Ribosome-binding factor A from Allomeiothermus silvanus poses a mixed chemical problem. At this site a loop, a helix and a strand place hydrophobic side chains beside charged ones, so a binder must cover greasy surface without stranding polar groups away from water.

Target: MGRSKLHLESQIVRTLAEVLHDLEDPRVPPFVGVERVDVAPDLANAVVYVGLEPDSPAFAVLHHARRYIQDELAQRMRLRRIPRLKFVASEAAPAARRCRYSTNPGEKP

Starting nanobody: EVQLVESGGGVVQPGGSLRLSCVASRIDFSDYSMAWYRQTPGNQRDWLATIIDDEVIGYADSVKGRFTVSRDNAKNTVYLQMNSLRPEDTALYYCRDLNGGYWGQGTLVTVSS

Predicted complex (target, then binder):
């Protein structure tokens, strides 16, 4: 591997942000961001954490456009293989929560 | 127009399990995003989980590892399997059609000794 997994994930984050910005679907907010990508150890699958509310209708658009997004990613990154992408809601957490796992989300009003 | 009916709520002891069902009346159910929420008195509805087709998009941290959302498109039904229930899981549980914004009427879950 000519790069570390972390380097690959960072490049995927930047490239996906551009691809999602270029989507022409009104259900996808123009400022949608990619917070993080976790590429599986086998490099065949990746989880994409998107900066959307977890009940956003944009997820349906991303889910159904998965193949298109993967093809755009492959083209822009010039990789021979791109992991299959799964889009999930990013945990919109305070900075402190990014440092540790948390089992106590803000479920109280 | 979508009609959603939740069922399966009840009273259960801490550590117990329940399975909630949400039946949708639309023929195109498989094309929509569905989510589960819960609400305690005086509070806003809290998101718990989202499923699109057969793919889970996420769970709230408070239920991750204990709750599982799944779907049976032949029955137009979404399920919430709730395990290891705690008193703080006591709430009115709702399903929601995220595409149309429709809510069900809710099913009450009470977890108490």
């Amino acid at each position: 591997m000519g790069r570390s997994k972390l380097h690959l994930e960072s490049q995927i984050v930047r490239t996906l942000a551009e691809v999602l910005h270029d989507l022409e679907d009104p259900r996808v907010p123009p400022f949608v961001g990619v917070e993080r990508v976790d590429v599986a150890p086998d490099l065949a699958n990746a989880v994409v954490y998107v900066g959307l509310e977890p009940d956003s209708p944009a997820f349906a658009v991303l889910h159904h456009a998965r193949r298109y997004i993967q093809d755009e990613l492959a083209q822009r990154m010039r990789l021979r293989r791109i992991p299959r992408l799964k889009f999930v809601a990013s945990e919109a957490a305070p900075a402190a929560r990014r440092c540790r796992y948390s089992t106590n989300p803000g479920e109280k009003p | 127009e979508v009609q959603l009916v939740e069922s399966g709520g009840g009273v259960v002891q801490p550590g117990g399990s329940l399975r909630l069902s949400c039946v949708a009346s639309r023929i195109d159910f498989s094309d929509y995003s569905m989510a589960w929420y819960r609400q305690t008195p005086g509070n806003q509805r809290d998101w718990l989980a989202t499923i699109i087709d057969d793919e889970v998009i996420g769970y709230a941290d408070s239920v991750k590892g204990r709750f599982t959302v799944s779907r049976d498109n032949a029955k137009n039904t979404v399920y919430l399997q709730m395990n290891s229930l705690r008193p703080e899981d006591t709430a009115l549980y709702y399903c929601r059609d995220l595409n149309g914004g429709y809510w069900g009427q809710g099913t009450l879950v009470t977890v108490s000794s």

The structures and binding effects described here, however plausible, are computed rather than measured. Numbering is sequential along each chain, and residues belong to the binder unless marked as the target's. Each trial mutates the current lead, initially the starting nanobody.

## Trial 1

In CDR2, I52 rests against target F59, A60 and H63. N99 in CDR3 grazes target A60, while CDR1's D28 and D31 make no lasting contact. Are D28T, D31S, I52V and N99V likely to hurt the interaction?

Prediction: No, they should help greatly, and this becomes the current lead.

V52 keeps target F59 and H63. The binder shifts, losing E55's packing on target H63 and trading V56's backbone hydrogen bond to target K86 for one between I57 and target A89. The smaller valine may allow this reseating, though no mutation is tested alone.

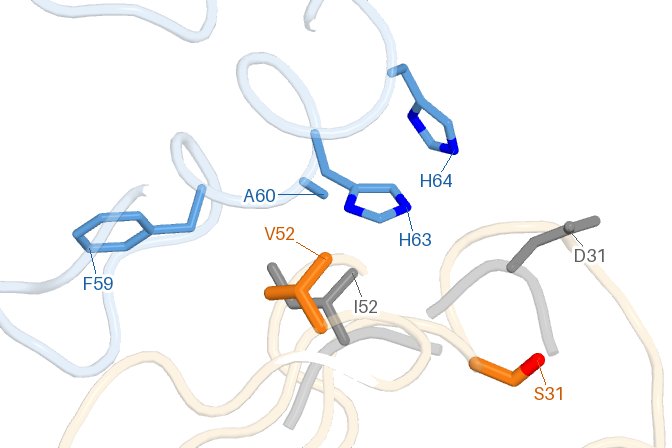
I52V and D31S near target F59, A60, H63 and H64, with old side chains gray, new ones orange and target residues blue. The close-ups each come from a single predicted structure, whose polar contacts are dashed; a bond that most other predictions lack is treated as absent in the text.

## Trial 2

D53 hydrogen-bonds to target H63, and I57 lies against target F59, V88 and A89. S33 brushes target A60, and R96 target D55. Is the binder worse after S33L, D53W, I57V and R96L?

Prediction: Yes, it binds far worse.

No reliable pose emerges. Tryptophan may crowd the histidine, while valine may cover too little of the hydrophobic patch.

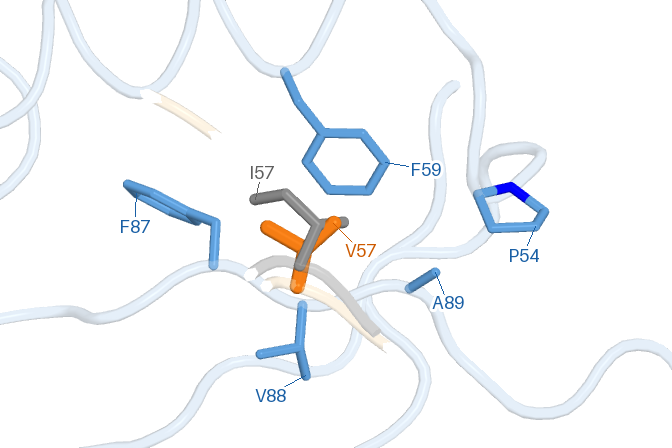
I57V overlaid near target F59, V88 and A89.

## Trial 3

In CDR2, T50 hydrogen-bonds to the backbone of target P54, V52 meets target F59 and H63, and V56 skims target K86 and V88. Would ordering T50V, V52I and V56I give a better binder?

Prediction: No, a much worse one.

Its placement is uncertain. Valine has threonine's shape without its hydroxyl, making the lost hydrogen bond a plausible cause.

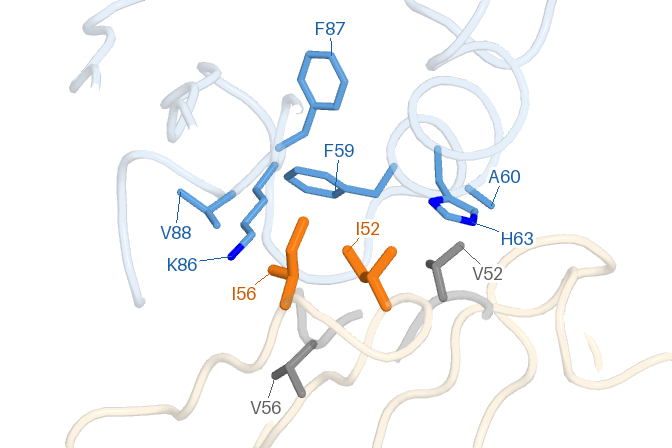
V52I and V56I near target F59, H63, K86 and V88.

## Trial 4

E55 forms salt bridges with target R66 and R84, and I57 covers target F59 and V88. L98 leans on target D55, which R96 scarcely reaches. Is binding better after E55L, I57V, R96E and L98W, or not?

Prediction: Not better; far worse.

The binder finds no convincing position. Removing an acid beside the target's arginines and adding one near its aspartate probably spoils the charge matching.

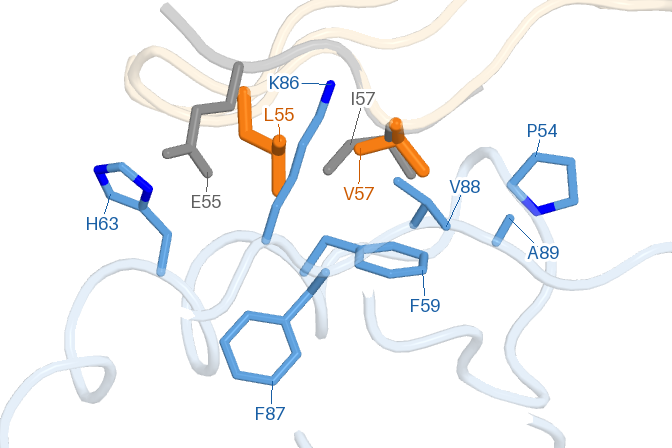
I57V and E55L overlaid near target F59, H63, K86 and V88.

## Trial 5

S33 lightly touches target A60, D53 bonds to target H63, and L98 contacts target D55. Could S33G, D53N and L98V harm the interaction?

Prediction: Yes, they likely harm it severely.

Without a dependable structure, the reasons are guesses: glycine may loosen CDR1, asparagine removes a charge, and valine shortens CDR3's reach.

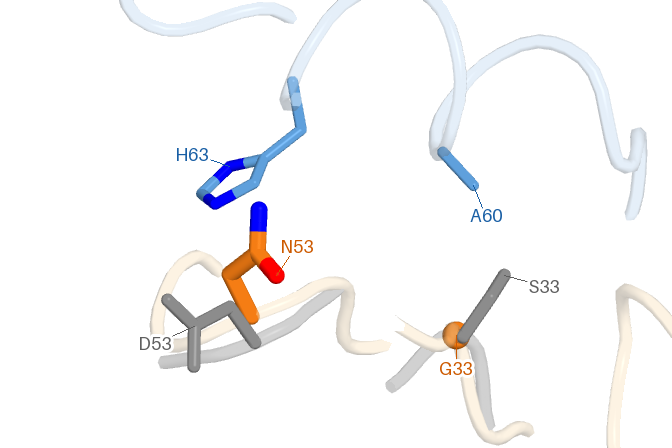
D53N and S33G overlaid near target A60 and H63.

## Trial 6

T50 holds the backbone of target P54, while V52 and I57 share target F59. Do T50R, V52L and I57F make a worse binder than the current lead?

Prediction: Yes, a far worse one.

No clear binding mode remains. All three side chains grow, perhaps beyond the room available.

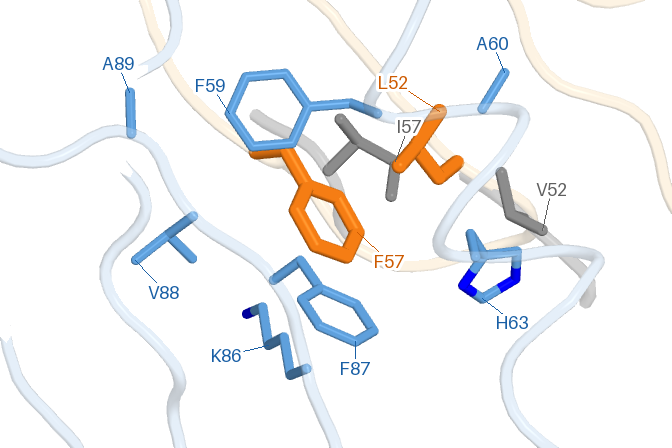
I57F and V52L near target F59, H63 and V88.

## Trial 7

T50 bonds to target P54, V52 touches target F59 and H63, and V56 grazes the target's strand. Would ordering T50W, V52E and V56L improve on the current lead?

Prediction: No, binding is much weaker.

The pose is unresolved. Tryptophan may not fit threonine's space, and glutamate would bring charge against a hydrophobic ring.

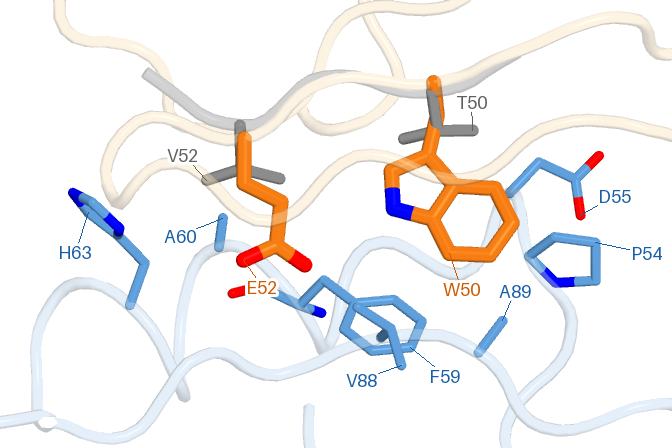
V52E and T50W overlaid near target P54, F59 and H63.

## Trial 8

S33 brushes target A60, L98 rests on target D55, and G101 in CDR3 has no regular partner. Is binding better after S33A, L98I and G101D, or not?

Prediction: Better, yes. All three carry forward.

The pose shifts, and I98 reaches target P57 as well as D55. A33 still only brushes the target, and D101 makes no lasting contact. Isoleucine, branching nearer the backbone, may fit this loop better, although its effect is not isolated.

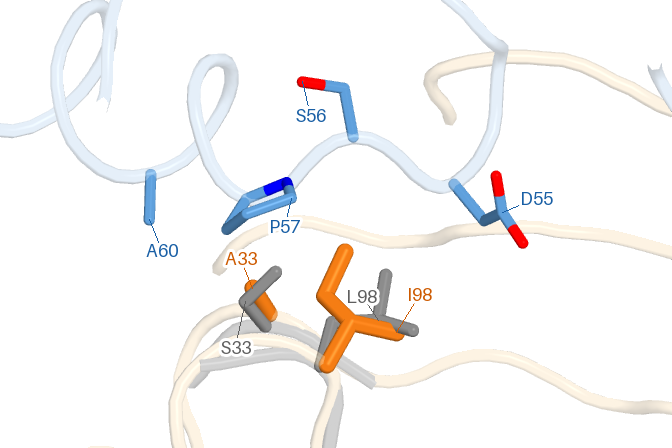
L98I and S33A overlaid near target D55, P57 and A60.

## Trial 9

D53 packs against and hydrogen-bonds to target H63, while D54 and G100 lack steady partners. Are D53E, D54T and G100N likely to weaken binding?

Prediction: No, they should strengthen it, giving a new current lead.

E53 keeps both histidine interactions, and T54 and N100 remain unengaged. As the binder shifts, V52 gains target A60 and E55 leaves target K86. Glutamate's extra reach may ease the fit, but the contacts do not single out a cause.

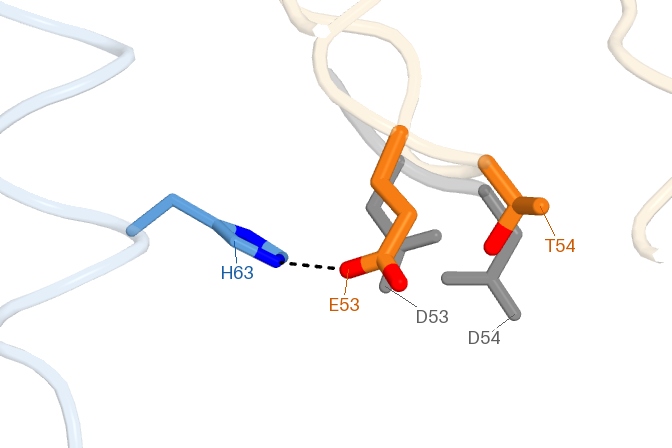
D53E and D54T near target H63.

## Trial 10

In the current lead, CDR1's Y32 lies against and hydrogen-bonds to target H63. I57 covers target F59, V88 and A89, and V99 skims target R27, P57 and A60. Is the binder worse after Y32M, I57M and V99Y?

Prediction: Yes, much worse.

It cannot be placed reliably. Methionine lacks tyrosine's hydroxyl and isoleucine's compact shape, either of which may matter.

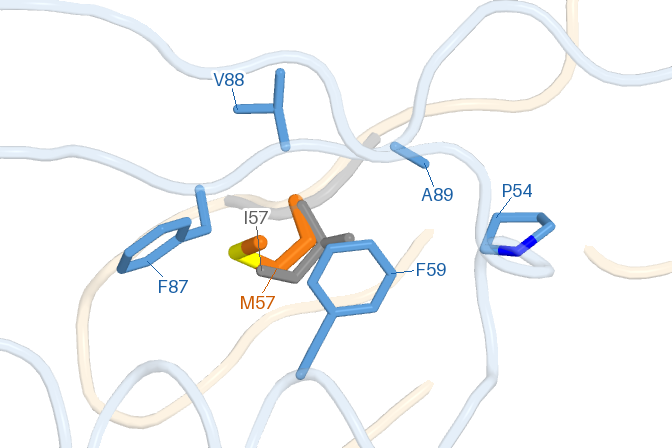
I57M overlaid near target F59, V88 and A89.

## Trial 11

Y32 and E53 both hold target H63, while V99 lightly touches target R27, P57 and A60. Would ordering Y32A, E53D and V99T yield a better binder?

Prediction: No, a far worse one.

In the shifted pose, A32 loses the histidine, D53 keeps it, and T99 no longer reaches target P57. Since earlier leads also carry D53, the missing tyrosine is a likely, though unproven, contributor.

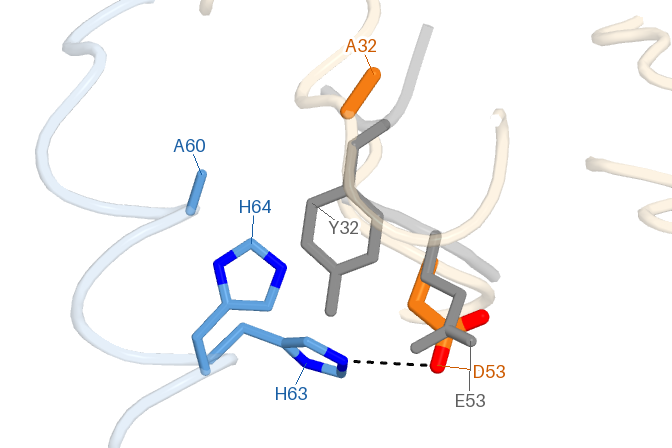
E53D and Y32A near target A60, H63 and H64.

## Trial 12

V52 sits against target F59, A60 and H63, V56 grazes the target's strand, and I98 covers target D55 and P57. Is binding better after V52S, V56Q and I98M, or not?

Prediction: No, it is much worse.

No trustworthy complex forms in the model. Small, polar serine probably covers the helix poorly, and flexible methionine may fit the loop less snugly.

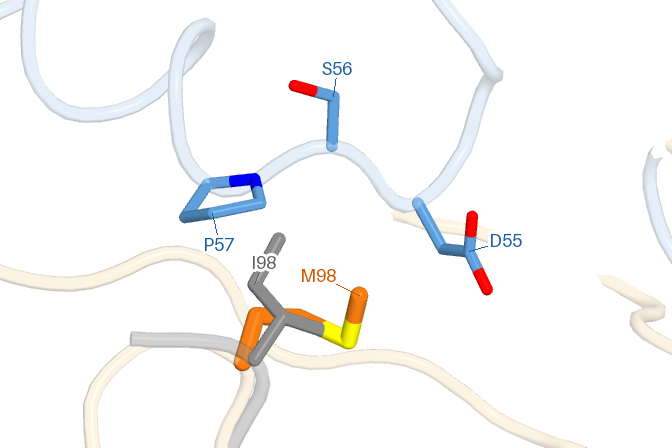
I98M overlaid near target D55, S56 and P57.

## Trial 13

R96 now forms a salt bridge with target D55, which I98 also touches, and V56 skims the target's strand. Would V56I, R96K and I98D hurt the interaction?

Prediction: Yes, probably badly.

The orientation is uncertain. Lysine preserves the positive charge, but aspartate at 98 may repel target D55 while giving up hydrophobic packing.

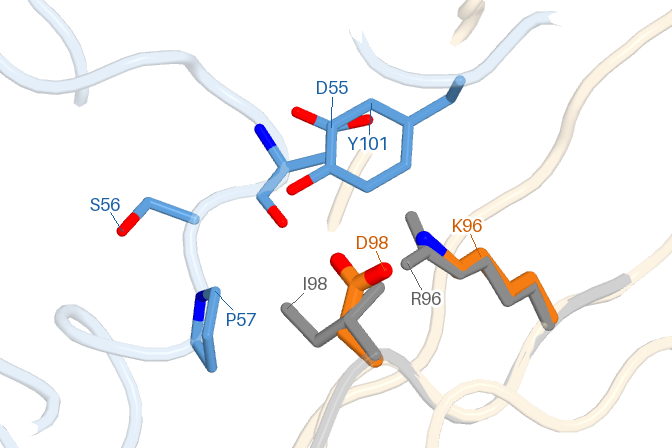
I98D and R96K overlaid near target D55, P57 and Y101.

## Trial 14

V52 and I57 both press on target F59, whereas N100 has no stable contact. Do V52N, I57M and N100D leave the binder worse than the current lead?

Prediction: Yes, it binds far worse.

There is no firm pose to inspect. A polar amide and a flexible chain may replace the two branched hydrophobic residues poorly.

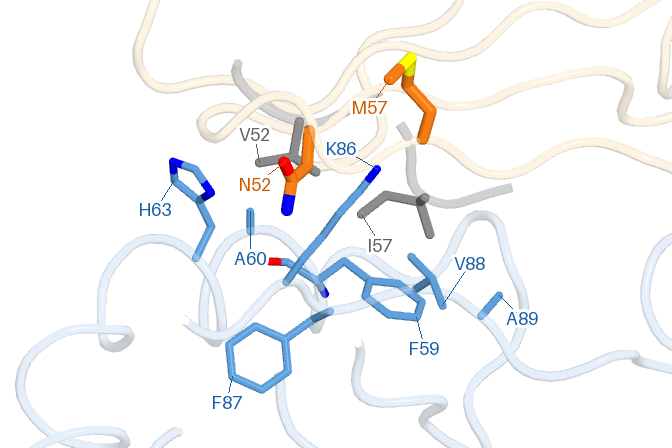
I57M and V52N overlaid near target F59, H63 and V88.

## Trial 15

E53 bonds to target H63, I98 meets target D55 and P57, and N100 is unengaged. Would ordering E53N, I98Y and N100L give a stronger binder?

Prediction: No, a much weaker one.

The arrangement stays undetermined. Tyrosine may be too bulky for the loop, and asparagine lacks glutamate's reach and charge.

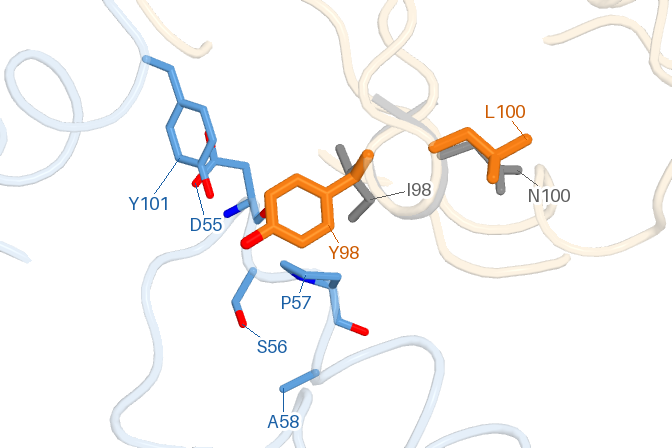
I98Y and N100L overlaid near target D55, P57 and A58.

## Trial 16

E55 pairs with target R66 and touches target H63, R96 pairs with target D55, and D101 has no steady partner. Is binding better after E55A, R96W and D101E, or not?

Prediction: Not better; it falls sharply.

No credible pose appears. Neither salt bridge can survive these mutations, which plausibly explains the drop.

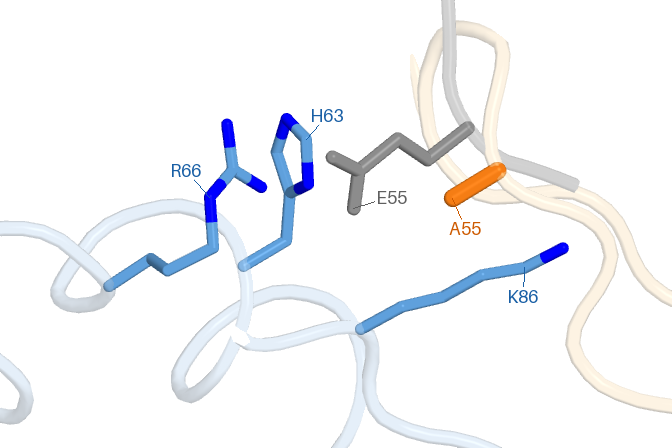
E55A near target H63, R66 and K86.

## Trial 17

Y32 hydrogen-bonds to target H63 and T50 to target P54, while I57 covers target F59, V88 and A89. Are Y32L, T50I and I57F likely to damage binding?

Prediction: Yes, heavily.

The model offers no secure placement. Two hydroxyls disappear, and phenylalanine may overfill the space beside the strand.

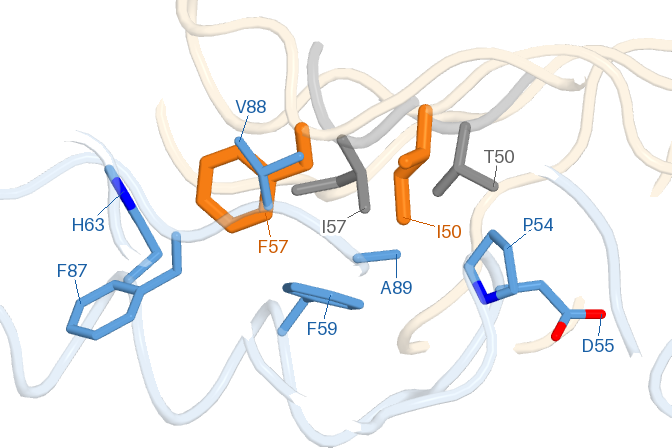
I57F and T50I near target P54, F59 and V88.

## What this target wants

The best design comes from trial 9 and retains the mutations of trials 1 and 8. It has a confidently modelled interface and is predicted to bind far better than the start.

Final sequence: EVQLVESGGGVVQPGGSLRLSCVASRITFSSYAMAWYRQTPGNQRDWLATIVETEVIGYADSVKGRFTVSRDNAKNTVYLQMNSLRPEDTALYYCRDIVNDYWGQGTLVTVSS

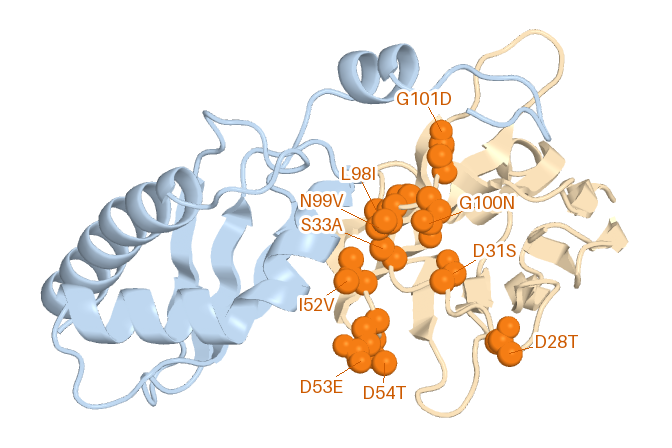
The final complex, with the target pale blue, the binder pale orange and side chains changed from the start as orange spheres.

The predictions favor compact, branched hydrophobic residues: V52 on the target's helix, I57 against target F59 and V88 with a backbone hydrogen bond to target A89, and I98 on target D55 and P57.

Around these, they favor matched polar partners: Y32 and E53 for target H63, T50 for the backbone of target P54, acidic E55 for target R66, and basic R96 for target D55. In the framework, Y37 and W47 meet the target's P54–D55 loop and R45 touches target P105, though none of the three is varied.

Designs that add bulk at 50 or 57, put polar groups at 52 or 98, or strip away hydroxyls and salt bridges are all predicted to bind worse. Because the mutations come in groups, these are patterns to avoid rather than verdicts on single residues.